User: The target is a DUF3237 domain-containing protein from Eubacteriales: MIEKPVLIVDVELDEIYEVNGKKGQASMLLFHGTAKGDNFIGRILPGAVDTQKELAEQPRLLSARYIIQGEDSAGNMCHIFIENNSVPGSEYTKPIIYTDSEELQWLETADLYGTLCGKPNGVIISFFKKQ

The starting design is an 81-residue minibinder: LERFLVYDSDVELDRNGELIPFRWTVYLVYDDERETVYYEQWLRRLETGELQPVHLDERGYVEFGGERLQFANSRFARRIN

Modelled complex:
Amino acid sequence: MIEKPVLIVDVELDEIYEVNGKKGQASMLLFHGTAKGDNFIGRILPGAVDTQKELAEQPRLLSARYIIQGEDSAGNMCHIFIENNSVPGSEYTKPIIYTDSEELQWLETADLYGTLCGKPNGVIISFFKKQ
Amino acid sequence: LERFLVYDSDVELDRNGELIPFRWTVYLVYDDERETVYYEQWLRRLETGELQPVHLDERGYVEFGGERLQFANSRFARRIN
Repeated sequence: MIEKPVLIVDVELDEIYEVNGKKGQASMLLFHGTAKGDNFIGRILPGAVDTQKELAEQPRLLSARYIIQGEDSAGNMCHIFIENNSVPGSEYTKPIIYTDSEELQWLETADLYGTLCGKPNGVIISFFKKQ
Repeated sequence: LERFLVYDSDVELDRNGELIPFRWTVYLVYDDERETVYYEQWLRRLETGELQPVHLDERGYVEFGGERLQFANSRFARRIN
């Protein structure tokens, strides 16, 4: 059974920095944005980056790392750290989440996956709890 | 089918140098029978009210009303986590 997303992150791309080496290619995609869920609303703090790397003839690996500052449903200011990792061979992502919100602590241990919908200059990320 | 609105924004699409205003709406669609979820994208042309489902390709192109249009000022849509 598919449930409503627990968190939706609206990403807008900023600067892209890239290095084309002999061994492989690396990119750092800086971004900003906002996030919302039934129990949270917030914005992405400075320093958010999607680090991508590709070795010859291997899948491209993506790892976006960022902190969202916002307010939980109890009205408390809180933070959510997200590391959203690509999964080779899958369209879905696997997030690692830490938070200082008591209301949202379940995010740290829940079995979650992410989905992606491209935007002209960004991405919409929806996170779901696996059934 | 159940639809959940995830994004809604005014955008401009380019038709041979002419910028045309649209409303772009993105839903998550739940198919309980197949146990799947997917994104559904719609464009509404603001001048006419014409509304169609669309598919955005990797270069930011869509087909709308028999015309091929491109999202204006887009960086090429690339995977972002």

Where do they meet?

Reply: The binder's first three strands cover the target's N-terminal region and its strands from Thr115 to Phe128. Its C-terminal loop reaches target Leu13, Asp50, Leu62 and Asn84. All structures and changes in binding here are predictions, not measurements.

User: What does Phe4Tyr + Tyr39Ala + Arg79Glu do to the binder?

Reply: Phe4 touches target Lys4, Pro5 and Ile8, Tyr39 hydrogen-bonds to target Thr115 and Ser126, and Arg79 lies against target Leu62 and Leu116. Computed binding goes down, so the start remains the running best. Tyr4 loses Ile8, Ala39 the hydrogen bonds and Glu79 Leu116; any of these losses could contribute.

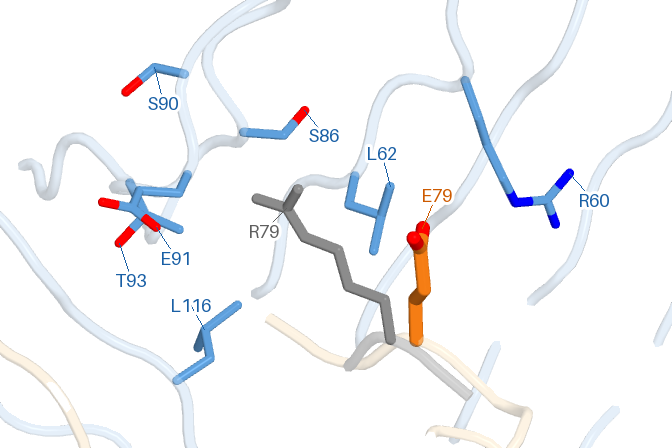
Arg79Glu, with the old side chain gray, the new one orange, and target residues including Leu62 and Leu116 blue. Each close-up shows one of several predicted models, with close polar atoms joined by dashes; the text follows the consensus of the predictions, so the two can differ.

User: And Tyr7Lys + Trp24Thr + Arg78Leu?

Reply: Tyr7 and Trp24, on the first two strands, both touch target Lys119, while Arg78 forms a salt bridge with target Glu18. This variant is predicted to bind far worse. No reliable complex emerges, perhaps because two aromatic surfaces and a charge pair disappear together.

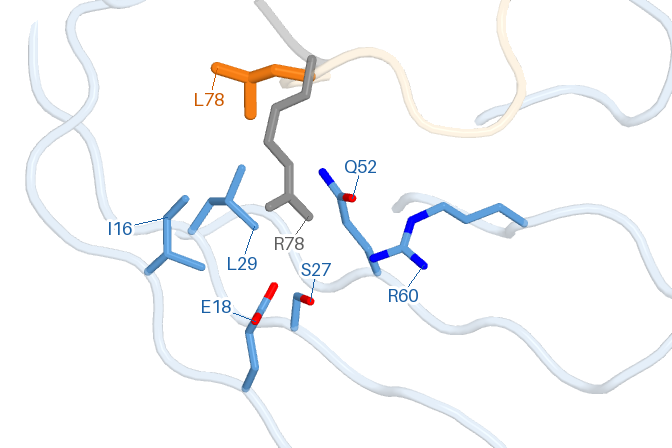
Arg78Leu near target Ile16, Glu18 and Arg60.

User: What about Val26Pro + Tyr30Leu?

Reply: In the second strand, Val26 contacts target Ile124, and Tyr30 target Ile2 and Glu3. The modelled interaction gets much weaker, and the binder's placement is uncertain. Proline lacks a backbone NH and may disrupt the sheet, though losing the tyrosine could also matter.

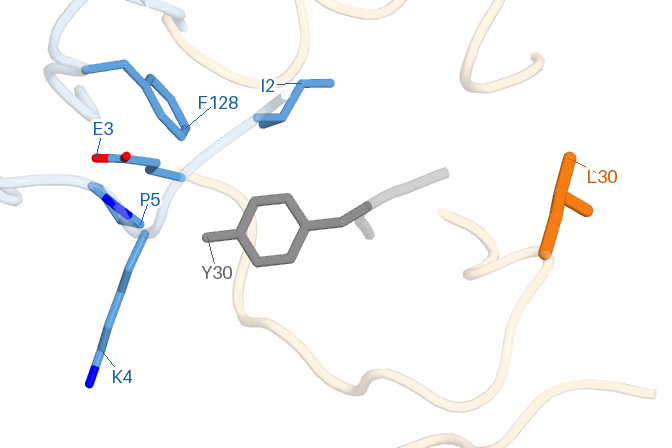
Tyr30Leu, overlaid on the earlier pose, with target Ile2, Glu3 and Lys4.

User: How does Tyr39Gln + Ser74Tyr + Ile80Thr fare?

Reply: Tyr39, in the third strand, lies across target Thr115 to Cys117. In the loop, Ser74 meets target Pro120, and Ile80 target Leu13 and Val123. The variant comes out far behind in the prediction, with no dependable arrangement. Smaller, polar side chains at 39 and 80 may suit those surfaces poorly.

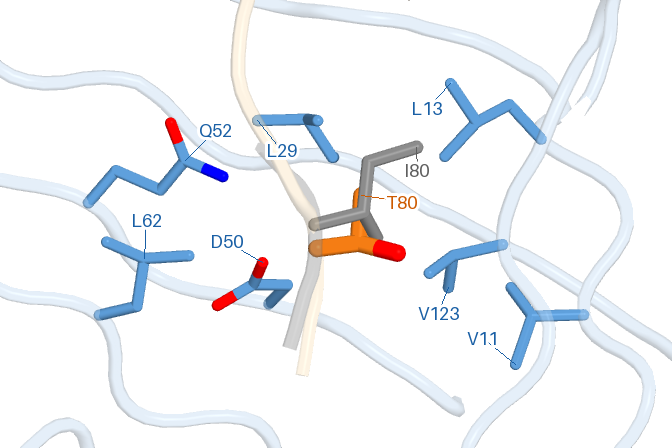
Ile80Thr among target Leu13, Leu29 and Val123.

User: Take Trp24Lys + Leu28Met + Arg78Lys.

Reply: Trp24 rests on target Lys119 and Pro120, Leu28 on target Pro5 and Phe128, and Arg78 pairs with target Glu18. Computed binding drops sharply, leaving the new contacts unresolved. Position 78 keeps its charge, so a lysine replacing the ring beside target Lys119 is a plausible, unproven cause.

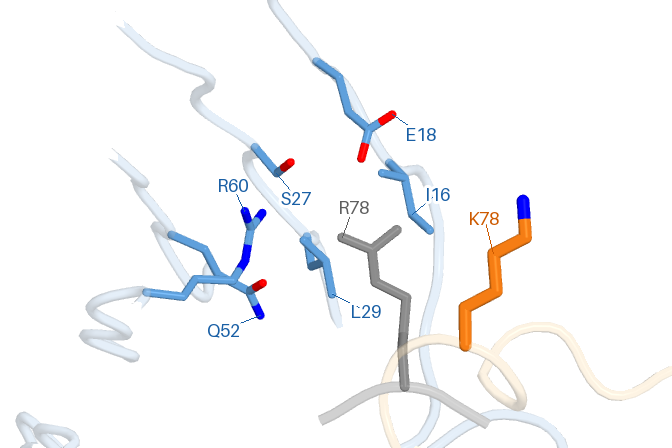
Arg78Lys, overlaid on the earlier pose, near target Glu18 and Arg60.

User: What happens with Phe4Glu + Asn81Thr?

Reply: Phe4 sits against target Lys4, Pro5 and Ile8, while the terminal Asn81 hydrogen-bonds to target Asp50, Leu62 and Asn84. The pair is predicted to be advantageous and becomes the running best. Glu4 only grazes the target, but binder Glu2 gains a salt bridge to target Lys4. Thr81 trades the Leu62 hydrogen bond for another to Asp50 and touches target Thr93. Either end could supply the gain.

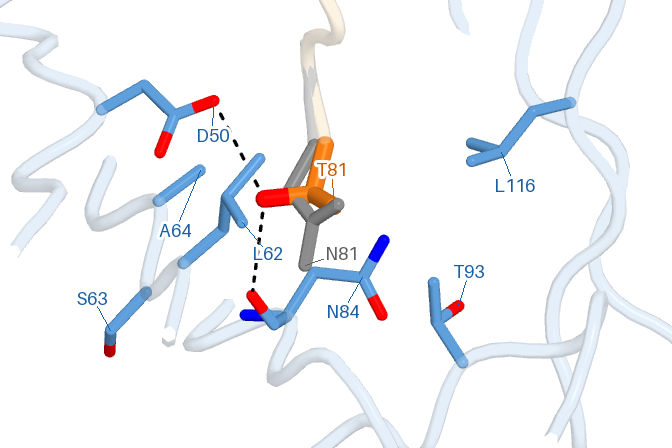
Asn81Thr with target Asp50, Leu62, Asn84 and Thr93.

User: From there, what of Leu28Thr + Asp32Phe + Thr36Met?

Reply: Leu28 contacts target Pro5 and Phe128, Asp32 hydrogen-bonds to the backbone of target Ile2, and Thr36 brushes that residue. The combination is predicted to be very damaging. Thr28 makes no lasting contact, Phe32 touches Ile2 without the bond, and Met36 stays marginal. Lost hydrophobic packing and the missing bond may both count.

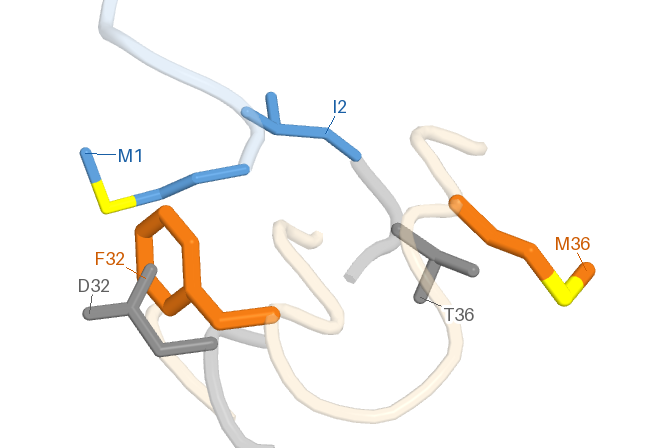
Asp32Phe and Thr36Met beside target Met1 and Ile2.

User: And Asp31Leu + Arg75Val?

Reply: Asp31 hardly reaches target Ile2, whereas Arg75 lies along target Leu13 and Ile16 and hydrogen-bonds to target Asp14, Pro120 and Asn121. The modelled interaction weakens greatly, and the binder has no settled position. Valine probably cannot replace arginine's reach and polar tip.

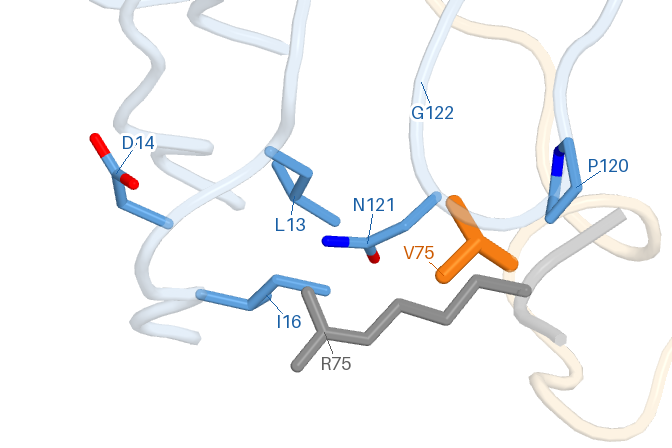
Arg75Val near target Leu13, Asp14 and Asn121.

User: How about Ile80Leu + Thr81Asn?

Reply: Ile80 touches target Leu13, Gly122 and Val123, and Thr81 bonds to target Asp50 and Asn84. Computed binding goes up, making this the running best. Leu80 also reaches target Leu29 and Asp50, while Asn81 recovers its bond to the backbone of target Leu62. Fuller packing, that bond or both may help. Glu4 and Leu80 now distinguish the binder from the start.

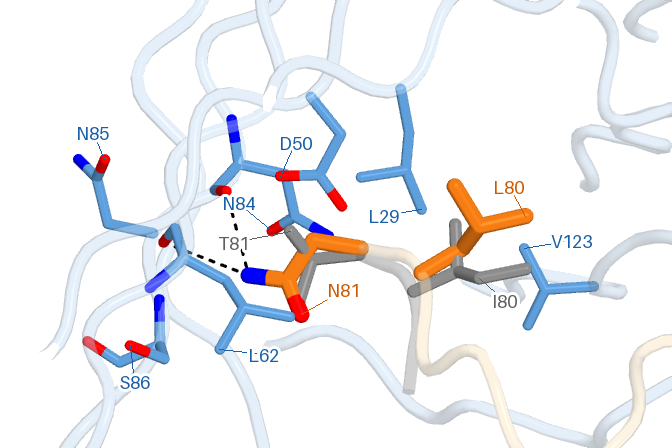
Ile80Leu and Thr81Asn with target Leu29, Asp50, Leu62 and Asn84.

User: What does Phe76His + Asn81Phe give?

Reply: Phe76, in the loop, covers target Gly118 to Pro120, and Asn81 bonds to target Asp50, Leu62 and Asn84. The variant is predicted to bind worse. His76 loses steady contact, and Phe81 moves to target Leu116, Gly118 and Val123. Its ring probably fits the polar site poorly.

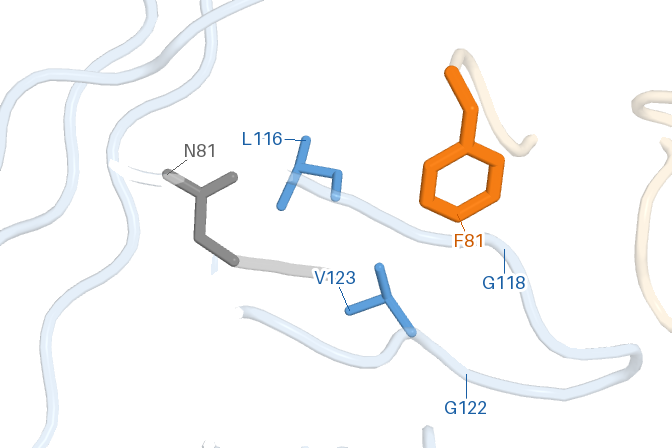
Asn81Phe, with the old binder overlaid on the new pose, near target Leu116, Gly118 and Val123.

User: Consider Tyr30Val + Tyr39Met + Phe76Tyr.

Reply: Tyr30 touches target Ile2, Lys4 and Pro5, Tyr39 bonds to target Thr115 and Ser126, and Phe76 covers target Gly118 to Pro120. This falls far behind in the prediction. Val30 keeps only Lys4, and Met39 touches only target Cys117. Tyr76 retains its packing, so the two lost tyrosines are the likelier causes.

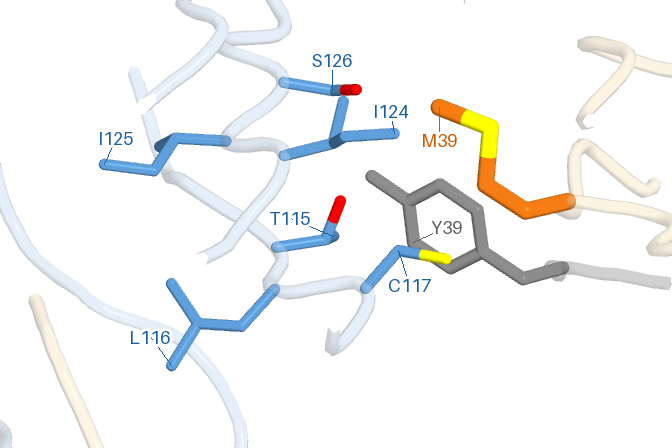
Tyr39Met against target Thr115, Cys117 and Ser126.

User: And Phe76Ala + Leu80Ile?

Reply: Phe76 lies over target Gly118 to Pro120, and Leu80 sits among target Leu13, Leu29 and Val123. The pair is predicted to be tolerated, with binding about level, and the running best stays. Ala76 loses its contacts and Ile80 reaches less far, but binder Leu56 now meets target Lys119 and Pro120, which may compensate.

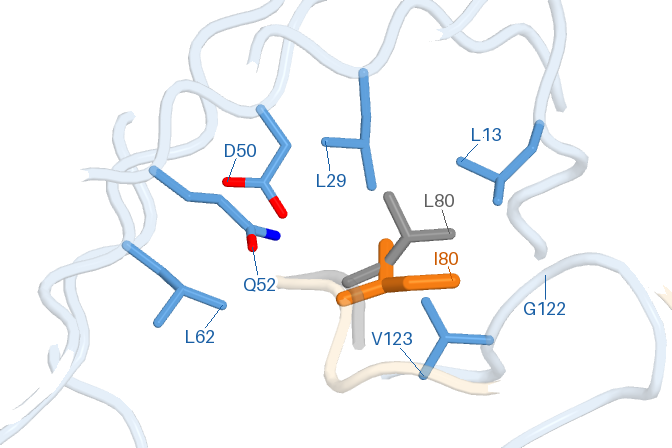
Leu80Ile among target Leu13, Leu29 and Val123.

User: What about Tyr39Leu + Arg78Met?

Reply: Tyr39 bonds to target Thr115 and Ser126; Arg78 touches target Ile16 and pairs with target Glu18. Computed binding goes down steeply, with no trustworthy structure. Both replacements are nonpolar, suggesting that hydrophobic bulk cannot replace one or both sets of polar contacts.

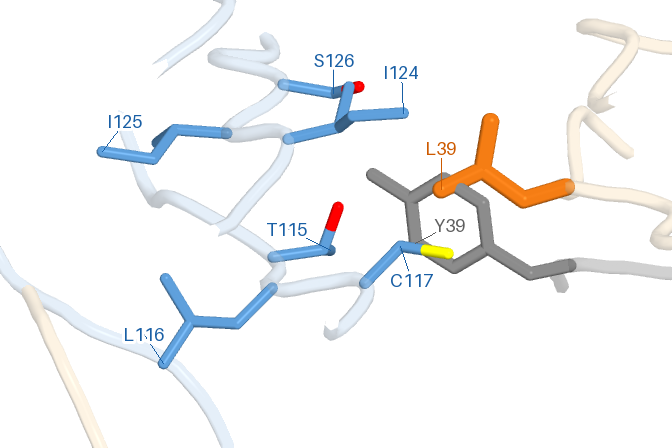
Tyr39Leu near target Thr115, Cys117 and Ser126.

User: How does Arg75Gly + Asn81Ser compare?

Reply: Arg75 bonds to the backbone of target Leu13 and Asp14, and Asn81 to that of target Leu62 and Asn84. The modelled interaction gets weaker. Ser81 still makes hydrogen bonds, to target Asp50, Ala64 and Asn84, while Gly75 holds nothing steadily, so the missing arginine seems the likelier cost.

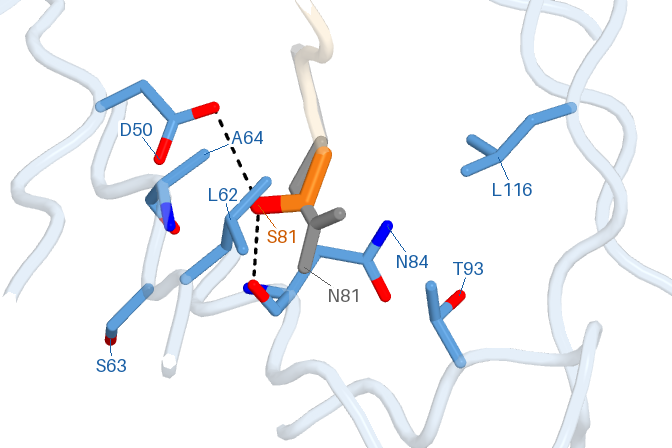
Asn81Ser with target Asp50, Ala64 and Asn84.

User: What of Asp32Phe + Glu35Trp?

Reply: Asp32, in a loop, touches target Met1 and bonds to the backbone of target Ile2, which Glu35 just skims. The variant comes out behind in the prediction. Both rings contact Ile2, and Trp35 also Met1, but packing on this terminus apparently does not repay the lost bond and charges.

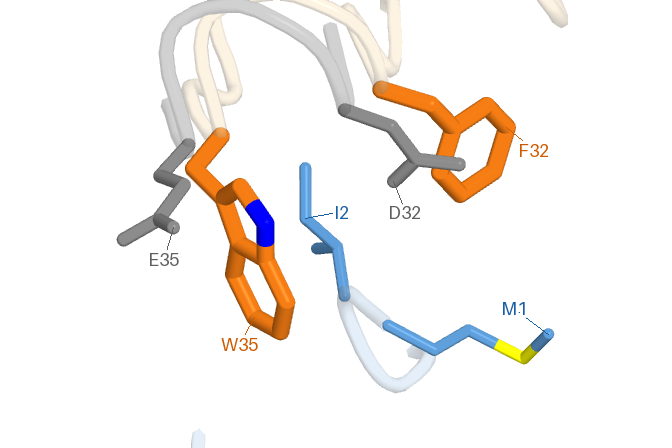
Asp32Phe and Glu35Trp beside target Met1 and Ile2.

User: And Tyr39Glu + Pro53Leu + Phe76Lys?

Reply: Tyr39 spans target Thr115 to Cys117, and Phe76 target Gly118 to Pro120; Pro53, in the fourth strand, has no regular target partner. Predicted binding is far worse, and no clear pose emerges. Charges may be costly where rings lay, especially a lysine beside target Lys119.

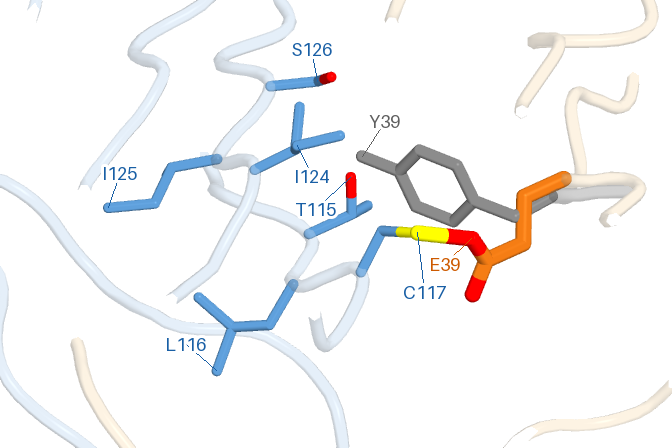
Tyr39Glu near target Thr115, Cys117 and Ser126.

User: What happens with Tyr30Ser + Val37Phe?

Reply: Tyr30 rests on target Ile2, Lys4 and Pro5, and Val37 on target Phe128. These mutations are predicted to be severely damaging. The contacts cannot be placed reliably, but serine may leave a gap while phenylalanine crowds Phe128.

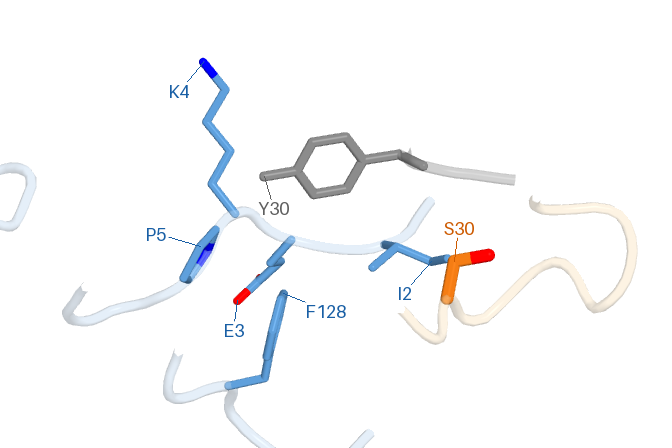
Tyr30Ser, overlaid on the earlier pose, with target Ile2, Lys4 and Pro5.

User: How about Val26Met + Gln41Ile + Leu80Ile?

Reply: Val26 contacts target Ile124, Gln41 grazes target Cys117, and Leu80 touches target Leu13, Leu29 and Val123. The modelled interaction gets stronger, giving a new running best. Met26 extends to target Cys117 and Lys119, Ile41 settles against Cys117, and Ile80 gains target Val11 while leaving Leu29. Better nonpolar cover around Cys117 is a plausible reason, though no mutation is isolated.

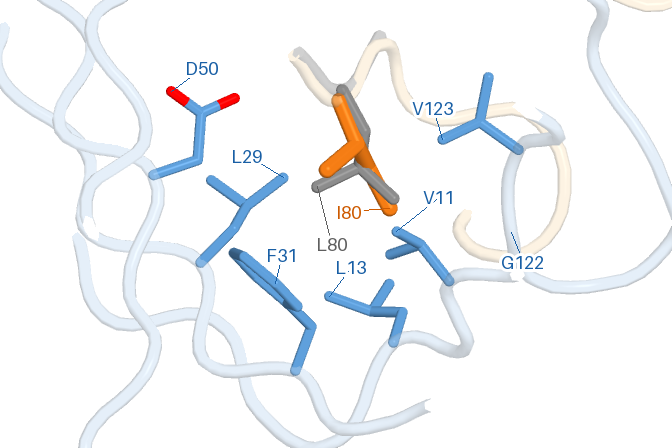
Leu80Ile among target Val11, Leu13, Asp50 and Val123.

User: Which design is best overall?

Reply: That variant, which differs from the start by Phe4Glu + Val26Met + Gln41Ile and is predicted to bind far better than it: LERELVYDSDVELDRNGELIPFRWTMYLVYDDERETVYYEIWLRRLETGELQPVHLDERGYVEFGGERLQFANSRFARRIN

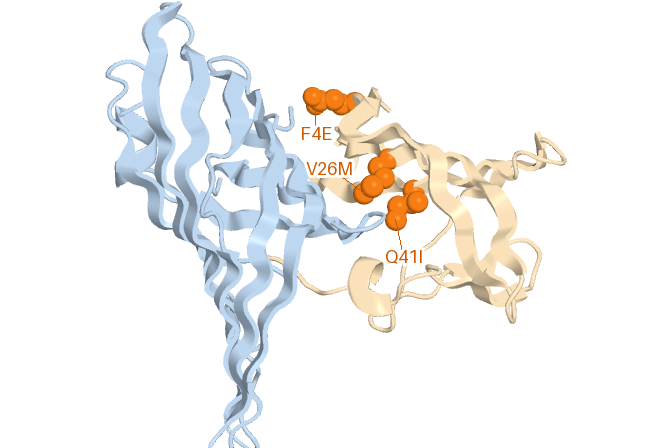
The final complex, with the target pale blue, the binder pale orange and side chains that differ from the start as orange spheres.

User: What does this target want from a binder?

Reply: The predictions favor an aromatic and hydrophobic sheet face: Tyr7 and Trp24 at target Lys119 and Pro120, Leu28 and Tyr30 at target Pro5, and Met26 and Ile41 around target Cys117. Binder Tyr39 supplies both packing and hydrogen bonds, and every variant replacing it falls behind. Near the target's N-terminus, they favor keeping binder Glu2, Glu4 and Asp32.

In the binder's C-terminal loop, they favor Arg75 for the target backbone at Asp14, Arg78 for target Glu18, isoleucine or leucine at 80, and a small polar residue such as asparagine or threonine at 81. Binder Phe76 appears more dispensable.

They disfavor proline in the second strand, shrinking or charging the central aromatic residues, and bulky rings at binder positions 32, 37 and 81. Because the mutations all come in groups, each single-position preference remains an inference.